The target was thiamine pyrimidine synthase.

Target sequence: MTLTRRTVMLSPLALPALAPAAQAQSPRVRITLDWAFQSPNAFALVARERGWFREAGVDVQIDRGQGSGGVPVSLASGTHDVGYADINPAIRFMAENPDRGIICVGILHDRAASCAIVRADGPIRTPKDLEGRRLAAPDFDSGRQLFPAFARAAGIDASRVTFVSVTPALREPLLVRREVDGITGFVTTSALALKGIGMDHAAQRVFLYNDFGLSLYGGCLLTTRAFAERNPAGLRGVVAGMIRGFRSSVSDPEGMLTVLRQVEPLTDVALERERHQLNMDRVVITDHVRQQGISVVDMARLQTSIEAVESSYNLPNRLRADALYTADFLPAVADRRIA

Starting minibinder sequence: MSVSEEAAKAIKKLLRDFARAAKEGMSVEELRRKYAERLFEIFKKYPLNQFQVSRLMLFIAFPGDEESIKALREALEELGFSEEEIEEIIEELR

Computed backbone of the complex, before any changes:
């Protein structure tokens, strides 16, 4: 009954000697875009140039990418913290790599740009008319990869469509010269490429996949669950800045083009203005977005689109929309309205 | 040398190599595959205008065609080649 070792251990303040050695300022958030700087991704440059990331309490680095398929890879490897990419390759990556913890924290494009394009003056007038035809696309083209899902939604027997494998940008010459009956690609890329070689928009018939029952989302903001847990304030600041830059690019396209040319001096401004307008008209500005705002996601629609992507890649239907997407880092809906 | 001048130099070299390969008997299919791949790598490295890329690809795919030669001229003009340089390049492609 001797209490000899407890009485002097109440030094109240030896604990203040602990420097928070792990308490560093959050490092600069490393952002990767989907591609070279161009009008569809320039909203991130706008947000940086206007100081909107800094106003949101975050310092950023913005890098060019090598295609949407590379963005989840960069995030999973820890090369970047946040990315902008088409969601459909990211759904594939997440389904193939569920343990990597990739998540979507905002959806900027209410429609995917995925399409098939044929000659307007030819016999192909509806998607059903693609049966028995030859379409050119690279093996990795997302429109080609998603064609089975598009065909199912549109009532086409995909086995009756022949794909001709080509390098990127060779597909459009082949269509112009009638060596193939059509192409797949993104409307914001392939429609302009065709125009550049003599097939104006009126000479094109575009089957945008979203118009024929394949209701896919498009460009989105990606991160890792680990980064979201490690730096939620930084993530929230990046997302807020991105949304503000995106809204600004919708309301003030000439301001966006000015920033793009300052950062990328060889920008063809007329081309990028046309790409931006096409993106607004076909991909971004829907009745839903006008009424509800940016990134007001229909979770049932997202779940259906995930299943369509998984099926196109012969993957089991395992990925859930509520495991893939969270609105927790978005600004209030009032700060996401357009028009 | 500006990035635009570097891109123009790379395009000129590509077209000369194309002409040589064609004269040495490379098949149309192999010319398309090889030189479309090279042009796409140039496009990834230099910020070429998408119209320029499309016009050059039309030429690579259909080098004997009048419309493809016209597209080549337009792309070379936009890249800053003089009329003299353009005629020289086209003559080498014969």
């Amino acid at each position: 009954m001797t209490l000899t070792r407890r009485t002097v251990m109440l030094s109240p303040l030896a604990l203040p000697a602990l420097a928070p050695a792990a308490q560093a300022q959050s490092p600069r958030v490393r952002i990767t875009l989907d591609w070279a700087f161009q009008s569809p991704n320039a909203f991130a440059l706008v947000a940086r140039e206007r100081g909107w990331f800094r106003e949101a309490g975050v310092d950023v680095q913005i890098d060019r990418g090598q295609g949407s398929g590379g963005v989840p890879v960069s995030l999973a490897s820890g090369t970047h913290d946040v990315g902008y990419a088409d969601i459909n390759p990211a759904i594939r990556f997440m389904a193939e790599n569920p343990d990597r913890g990739i998540i979507c924290v905002g959806i900027l494009h209410d429609r995917a740009a995925s399409c098939a394009i044929v000659r307007a003056d030819g016999p192909i007038r509806t998607p059903k008319d693609l049966e028995g035809r030859r379409l050119a696309a690279p093996d990795f083209d997302s429109g080609r990869q998603l064609f089975p899902a598009f065909a199912r939604a549109a009532g086409i027997d995909a086995s009756r469509v022949t794909f001709v494998s080509v390098t990127p940008a060779l597909r459009e010459p082949l269509l112009v010269r009638r060596e193939v009956d059509g192409i797949t690609g993104f409307v914001t890329t392939s429609a302009l490429a065709l125009k550049g070689i003599g097939m104006d928009h009126a000479a094109q018939r575009v089957f945008l996949y979203n118009d024929f029952g394949l209701s896919l989302y498009g460009g989105c903001l990606l991160t890792t669950r680990a980064f979201a847990e490690r730096n939620p304030a930084g993530l929230r600041g990046v997302v807020a800045g991105m949304i503000r830059g995106f809204r600004s690019s919708v309301s003030d396209p000439e301001g966006m083009l000015t920033v793009l040319r300052q950062v990328e001096p060889l920008t063809d401004v007329a081309l990028e203005r046309e790409r931006h307008q096409l993106n607004m008209d076909r991909v971004v500005i829907t009745d839903h977005v006008r009424q509800q705002g940016i990134s007001v996601v229909d979770m049932a629609r997202l779940q259906t689109s995930i299943e369509a992507v998984e099926s196109s890649y012969n993957l089991p239907n395992r990925l859930r929309a509520d495991a893939l997407y969270t609105a927790d880092f978005l600004p209030a809906v009032a700060d996401r309205r357009i028009a | 040398m500006s990035v635009s001048e570097e891109a123009a130099k790379a395009i000129k070299k590509l077209l000369r190599d194309f002409a040589r390969a064609a004269k040495e008997g490379m098949s149309v299919e192999e010319l398309r595959r090889k030189y479309a791949e090279r042009l796409f790598e140039i496009f990834k490295k230099y910020p070429l205008n998408q119209f320029q890329v499309s016009r050059l690809m039309l030429f690579i795919a259909f080098p004997g065609d009048e419309e493809s030669i016209k597209a080549l001229r337009e792309a070379l003009e936009e890249l800053g080649f003089s009329e003299e340089e353009i005629e020289e390049i086209i003559e080498e492609l014969r």

Every structure and binding outcome described here was predicted by computation rather than measured.

The first variant changed binder Phe40 to Tyr, Pro47 to Ile and Phe62 to Met. Phe40, in helix 2, had touched target Pro168, while the loop residues Pro47 and Phe62 had covered, respectively, target Leu266 and a patch comprising Pro173, Leu174, Arg177 and Glu179. The mutations were predicted to hurt binding severely, so the starting design remained the current lead. Tyr40 kept its partner and Ile47 shifted to target Ala36, but Met62 reached only Arg177, suggesting that the patch suited a broad ring.

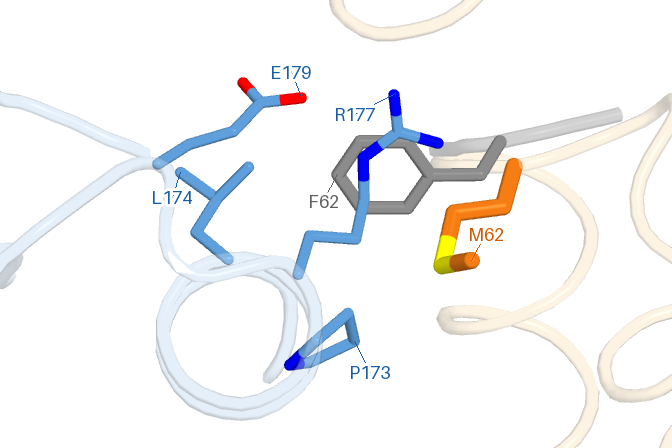
Binder Phe62 to Met beside target Pro173, Leu174, Arg177 and Glu179, with the old side chain gray, the new one orange and target residues blue. These views use one predicted model apiece and draw its polar contacts as dashes; the description keeps to bonds found in a majority of the models.

Binder Ala36 to Val and Asp65 to Gln altered a helix 2 contact with target Leu170 and a loop salt bridge to target Arg177. It seemed that they left predicted affinity far lower. No reliable binding position emerged, so crowding by valine and loss of charge pairing remained only possible explanations.

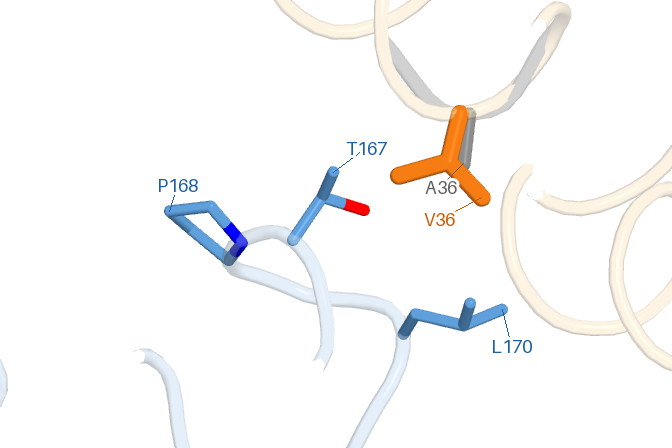
Binder Ala36 to Val, laid onto the earlier design's pose, with target Thr167, Pro168 and Leu170.

Binder Arg32 to Glu reversed a helix 2 charge paired with target Glu179, and Asn49 to Thr replaced a loop residue hydrogen-bonded to target Asp268. The modelled variant engaged the target much less strongly than the current lead did. Both interactions disappeared, leaving Glu32 against target Leu170 and Thr49 against Asp268. Replacing the partner of Glu179 with another acid plausibly contributed.

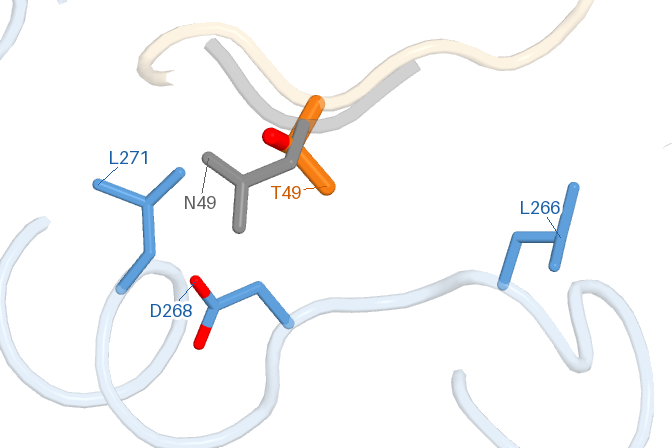
Binder Asn49 to Thr near target Leu266, Asp268 and Leu271.

Binder Glu37 to Asn, in helix 2, and Met57 to Tyr, in helix 3, changed residues resting on target Thr167 and Ala169, respectively. The result was a predicted affinity loss. Asn37 only grazed Thr167, and although Tyr57 added target Leu170, binder Pro47 left target Leu266. The rigid ring may have shifted the fit.

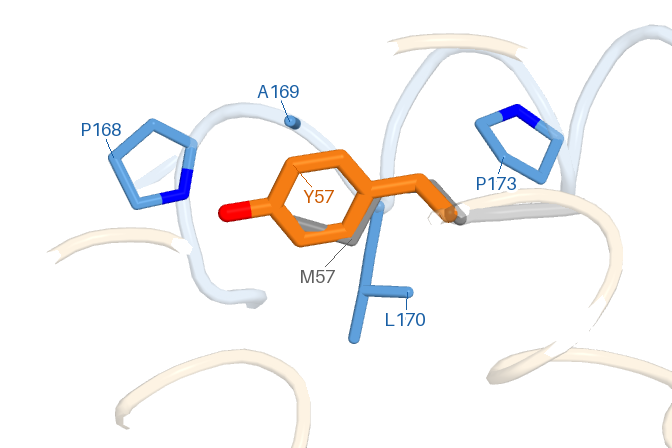
Binder Met57 to Tyr near target Pro168, Ala169, Leu170 and Pro173.

Next came binder Pro47 to Gly, Asn49 to Arg and Phe51 to Leu. The loop residues had met target Leu266 and Asp268, and Phe51, in helix 3, had lain across target Leu192, Gly196 and Leu271. Predicted binding hardly changed, and the mutations were not kept. Gly47 had no stable partner, Leu51 retained only Leu271, and binder Ser54 and Arg55 lost their hydrogen bonds to the target backbone. A new bond from Arg49 to the Leu266 backbone may have compensated.

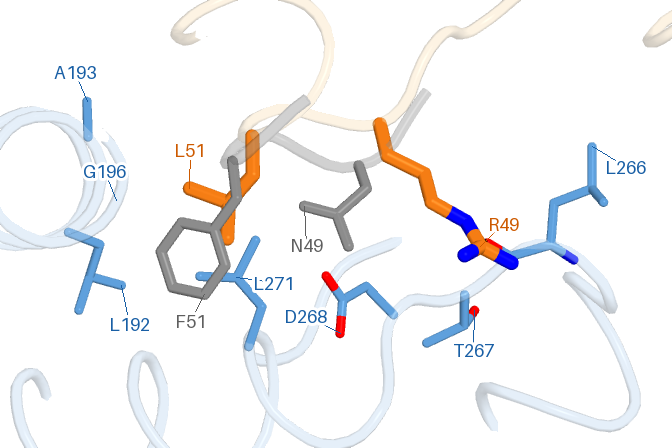
Binder Phe51 to Leu and Asn49 to Arg with target Leu192, Gly196, Leu266, Asp268 and Leu271.

Binder Gln50 to Met was paired with Phe51 to Tyr. Gln50 had hydrogen-bonded to target Arg275 and the Thr189 backbone, while Phe51 occupied the patch around target Leu192. The pair appeared to leave predicted affinity about where it was and was not adopted. Met50 lay against target Thr189, Leu192, Ala193 and Arg275, and Tyr51 added a hydrogen bond to target Glu274. These gains perhaps offset the lost glutamine bonds.

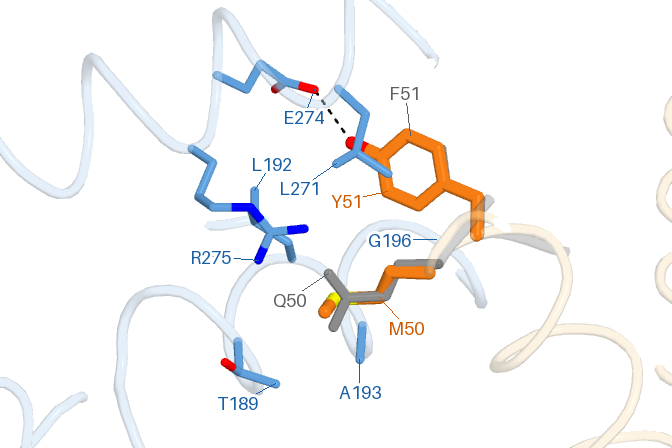
Binder Gln50 to Met and Phe51 to Tyr with target Thr189, Leu192, Glu274 and Arg275.

In binder helix 3, Gln50 to Gly, Ser54 to Met and Met57 to Ile replaced residues that had met target Arg275, Ala193 and Ala169, respectively. This variant was predicted to engage the target far less strongly than the current lead. It could not be placed with confidence, although a helix-weakening glycine and extra bulk at position 54 were plausible liabilities.

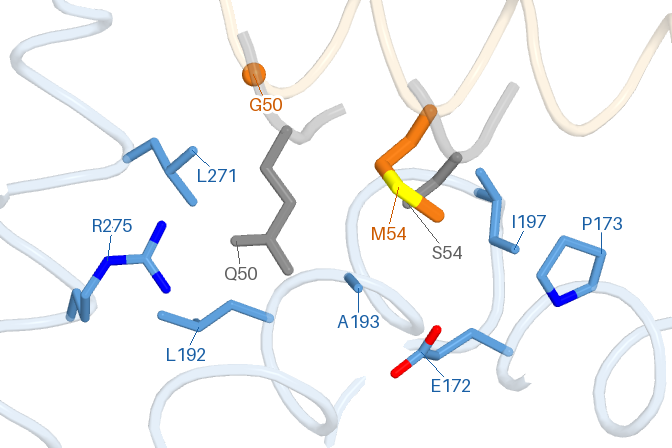
Binder Ser54 to Met and Gln50 to Gly with target Leu192, Ala193, Ile197 and Arg275.

Binder Ala36 to Ser, Gln50 to Tyr and Arg55 to Gln changed the partners of target Leu170, of Thr189 and Arg275, and of Gly196 and Ile197, respectively. A large predicted affinity loss followed. The complex was too uncertain for its contacts to explain why.

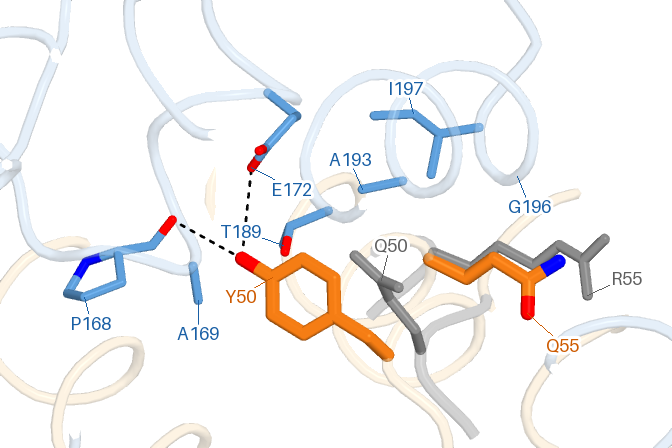
Binder Gln50 to Tyr and Arg55 to Gln with target Thr189, Ala193, Gly196 and Ile197.

Another variant combined binder Ala36 to Leu and Glu37 to Lys, where helix 2 had touched target Leu170 and Thr167. The mutations were predicted to hurt binding greatly. No dependable arrangement was found, and the effects of bulk and charge reversal could not be separated.

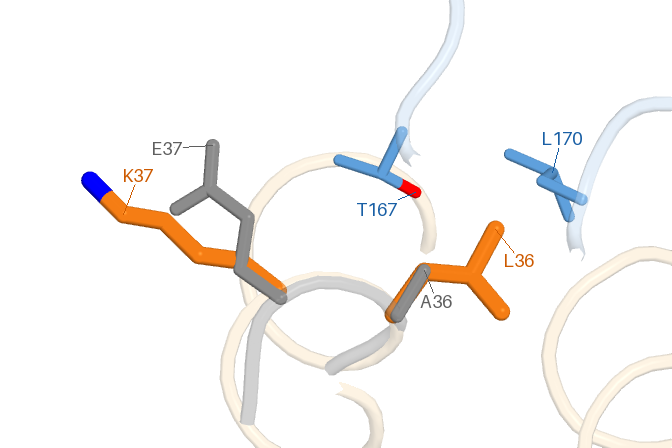
Binder Ala36 to Leu and Glu37 to Lys, laid onto the earlier design's pose, with target Thr167 and Leu170.

Binder Val3 to Glu changed a helix 1 contact with target Leu266, and Ser54 to Tyr replaced a residue hydrogen-bonded to the backbone of target Ala193. Together they seemed to leave computed affinity much lower. Glu3 made no lasting contact. Tyr54 touched target Ala169 and Ala193, but binder Gln50 lost its bond to target Thr189 and Pro47 left Leu266, as though the ring had wedged the surfaces apart.

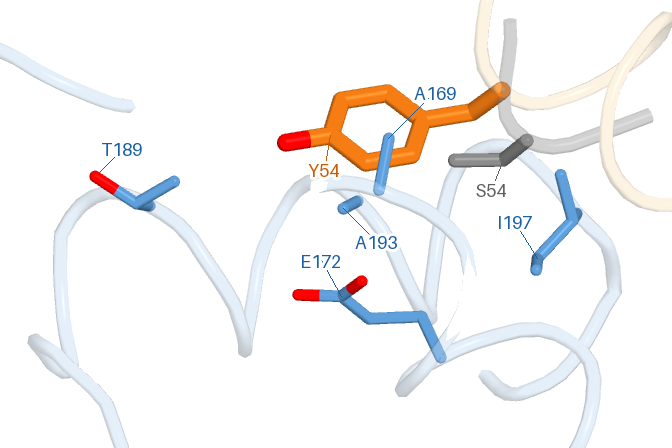
Binder Ser54 to Tyr near target Ala169, Thr189 and Ala193.

Binder Val3 to Phe and Asn49 to Arg, at contacts with target Leu266 and Asp268, accompanied Ala61 to Leu, where helix 3 had only brushed target Leu170 and Pro173. The modelled variant engaged the target far more weakly than the current lead, with no trustworthy orientation. Arg49 had been tolerated in another combination, so suspicion fell tentatively on the larger residues at positions 3 and 61.

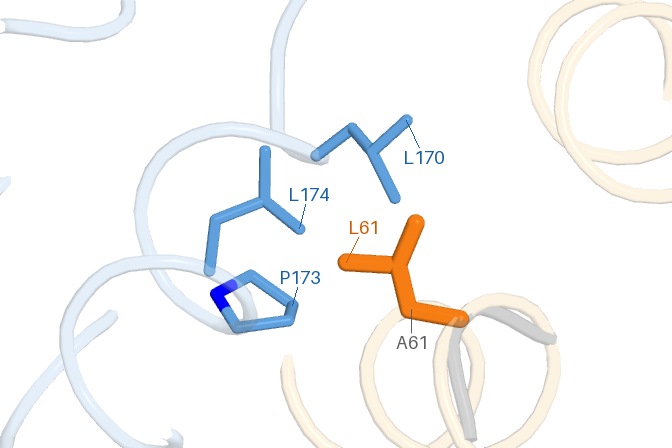
Binder Ala61 to Leu, laid onto the earlier design's pose, with target Leu170, Pro173 and Leu174.

Binder Arg32 to Leu and Ser54 to Tyr replaced the salt-bridge partner of target Glu179 and the hydrogen-bond partner of target Ala193. The outcome was a steep predicted affinity loss. The geometry was unresolved, but the result was consistent with a need for positive charge at position 32 and small size at 54.

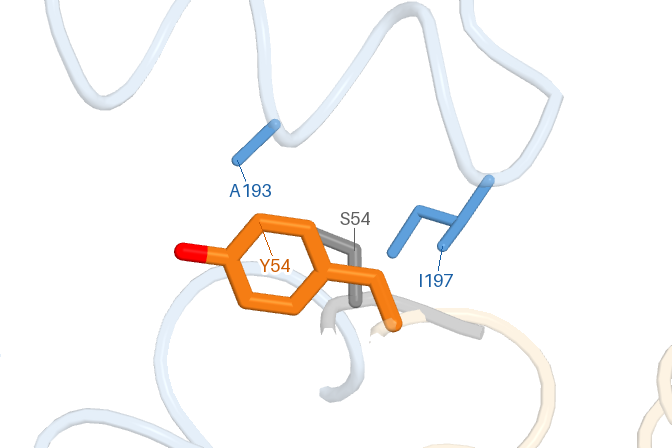
Binder Ser54 to Tyr near target Ala193 and Ile197.

The next mutations were binder Glu6 to Lys, Phe51 to Trp and Ala71 to Phe. Phe51 had contacted target Leu192, Gly196 and Leu271, whereas Glu6 in helix 1 and Ala71 in helix 4 had no consistent target partners. The set was predicted to help binding, and this variant became the current lead. Trp51 hydrogen-bonded to the Leu192 backbone while lying against Gly196 and Leu271, Phe71 reached target Ile197, and Lys6 made no regular contact. The indole's donor group and the added hydrophobic packing could both have contributed.

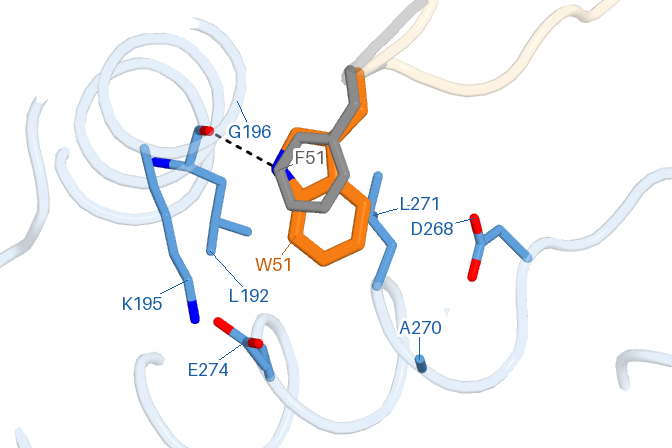
Binder Phe51 to Trp near target Leu192, Gly196, Leu271 and Glu274.

On that background, binder Ala36 to Gly trimmed the residue touching target Leu170, and Phe43 to Tyr changed a helix 2 residue without a regular target partner. They appeared to leave predicted affinity higher, and both were carried forward. Gly36 only skimmed target Thr167, but binder Tyr43 and Lys44 now met target Trp35, and Met57 extended to target Leu170 and Pro173. Removing a methyl group may have let helix 2 settle closer, although neither mutation was tested alone.

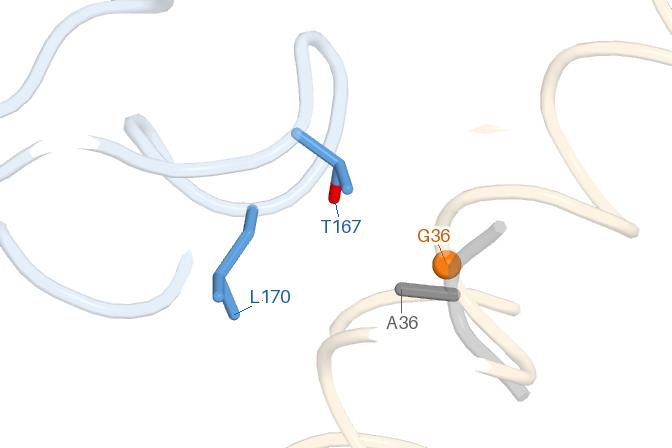
Binder Ala36 to Gly near target Thr167 and Leu170.

Binder Gln50 to Phe and Trp51 to Leu replaced the side chains hydrogen-bonded to target Thr189 and Arg275, and to Leu192. The variant was predicted to engage the target about as strongly as the current lead and was not retained. Leu51 touched only target Gly196, but Phe50 spread over Thr189, Leu192, Ala193, Leu271 and Arg275, and binder Tyr43 gained a hydrogen bond to target Trp35. Broader packing may again have substituted for polar bonds.

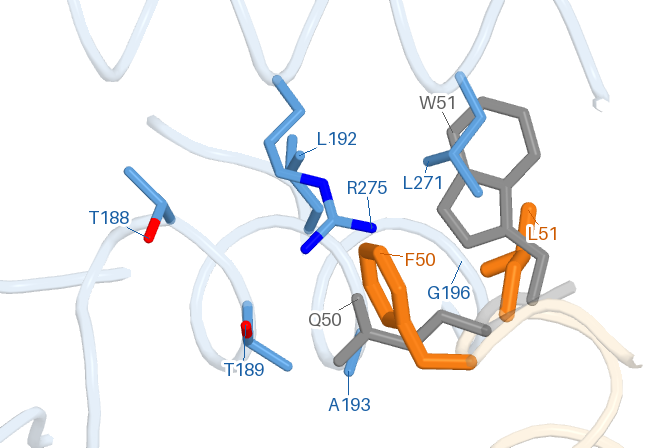
Binder Gln50 to Phe and Trp51 to Leu with target Thr189, Leu192, Gly196, Leu271 and Arg275.

Binder Trp51 to Asp replaced the ring at target Leu192, Gly196 and Leu271, while Glu84 to Asp changed a helix 5 residue lacking stable target contact. The variant gave a predicted affinity loss. Asp84 remained unengaged, and Asp51 packed only against Leu271 while sitting near target Asp268. Charge repulsion and reduced packing were the likely causes.

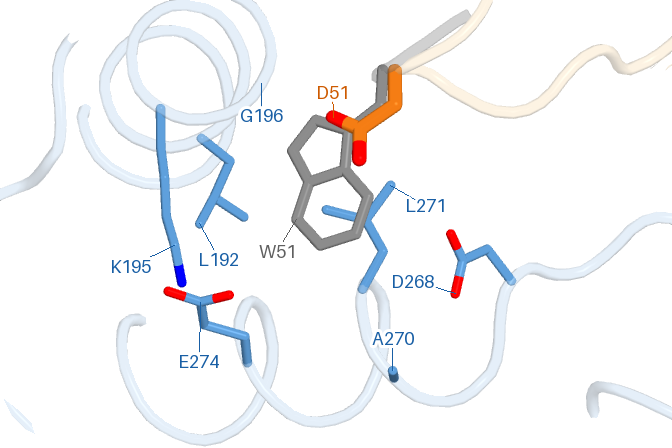
Binder Trp51 to Asp near target Leu192, Gly196, Asp268 and Leu271.

Binder Gln50 to Asn shortened the residue spanning target Thr189 and Arg275, and Met57 to Gln altered the one covering target Ala169, Leu170 and Pro173. The pair was predicted to hurt binding severely. Asn50 still bonded to Arg275 but lost Thr189, and Gln57 kept only Ala169. Shorter reach and a polar amide on a hydrophobic patch probably outweighed gains elsewhere, including a hydrogen bond from binder Ser68 to target Arg177.

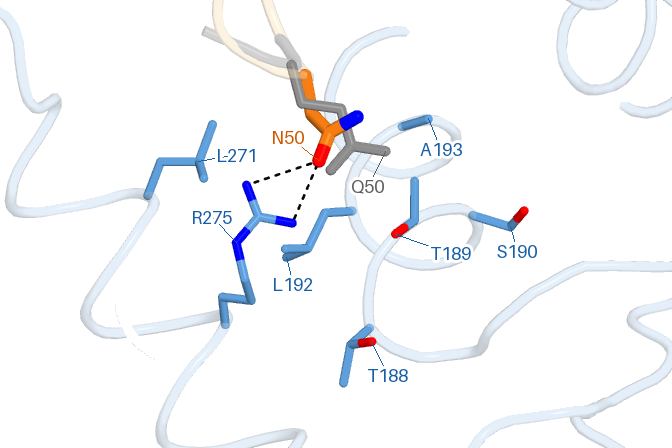
Binder Gln50 to Asn near target Thr189, Ala193, Leu271 and Arg275.

The best design overall therefore carried Glu6 to Lys, Ala36 to Gly, Phe43 to Tyr, Phe51 to Trp and Ala71 to Phe. Its interface was confidently modelled, and its predicted binding was far better than that of the start.

Final sequence: MSVSEKAAKAIKKLLRDFARAAKEGMSVEELRRKYGERLFEIYKKYPLNQWQVSRLMLFIAFPGDEESIKFLREALEELGFSEEEIEEIIEELR

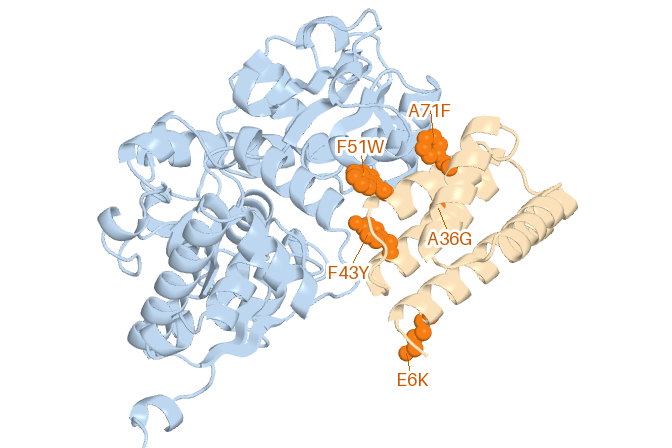
The whole final complex, with the target pale blue, the binder pale orange and side chains that differ from the start as orange spheres.

The predictions favored an interface centered on binder helix 3, although every variant combined mutations and single-position preferences remained inferences. Position 50 suited glutamine, long enough to span target Thr189 and Arg275, and tolerated methionine or phenylalanine. Position 51 suited tryptophan against target Leu192, Gly196 and Leu271, with tyrosine or leucine tolerated in some combinations. A small Ser54 fitted against target Ala193, while hydrophobic Met57, Leu58, Phe62 and Phe71 covered the target surface around Ala169, Pro173 and Ile197. On the flanks, the favored binder placed glycine at 36, aromatic Phe40 and Tyr43 against target Trp35, Arg32 opposite target Glu179, and Asp65 and Glu67 opposite target Arg177. The predictions disfavored variants that enlarged binder position 36 or 54, shortened 50, put an acid at 51, replaced Met57 or Phe62, or removed the salt bridge at 32 or 65.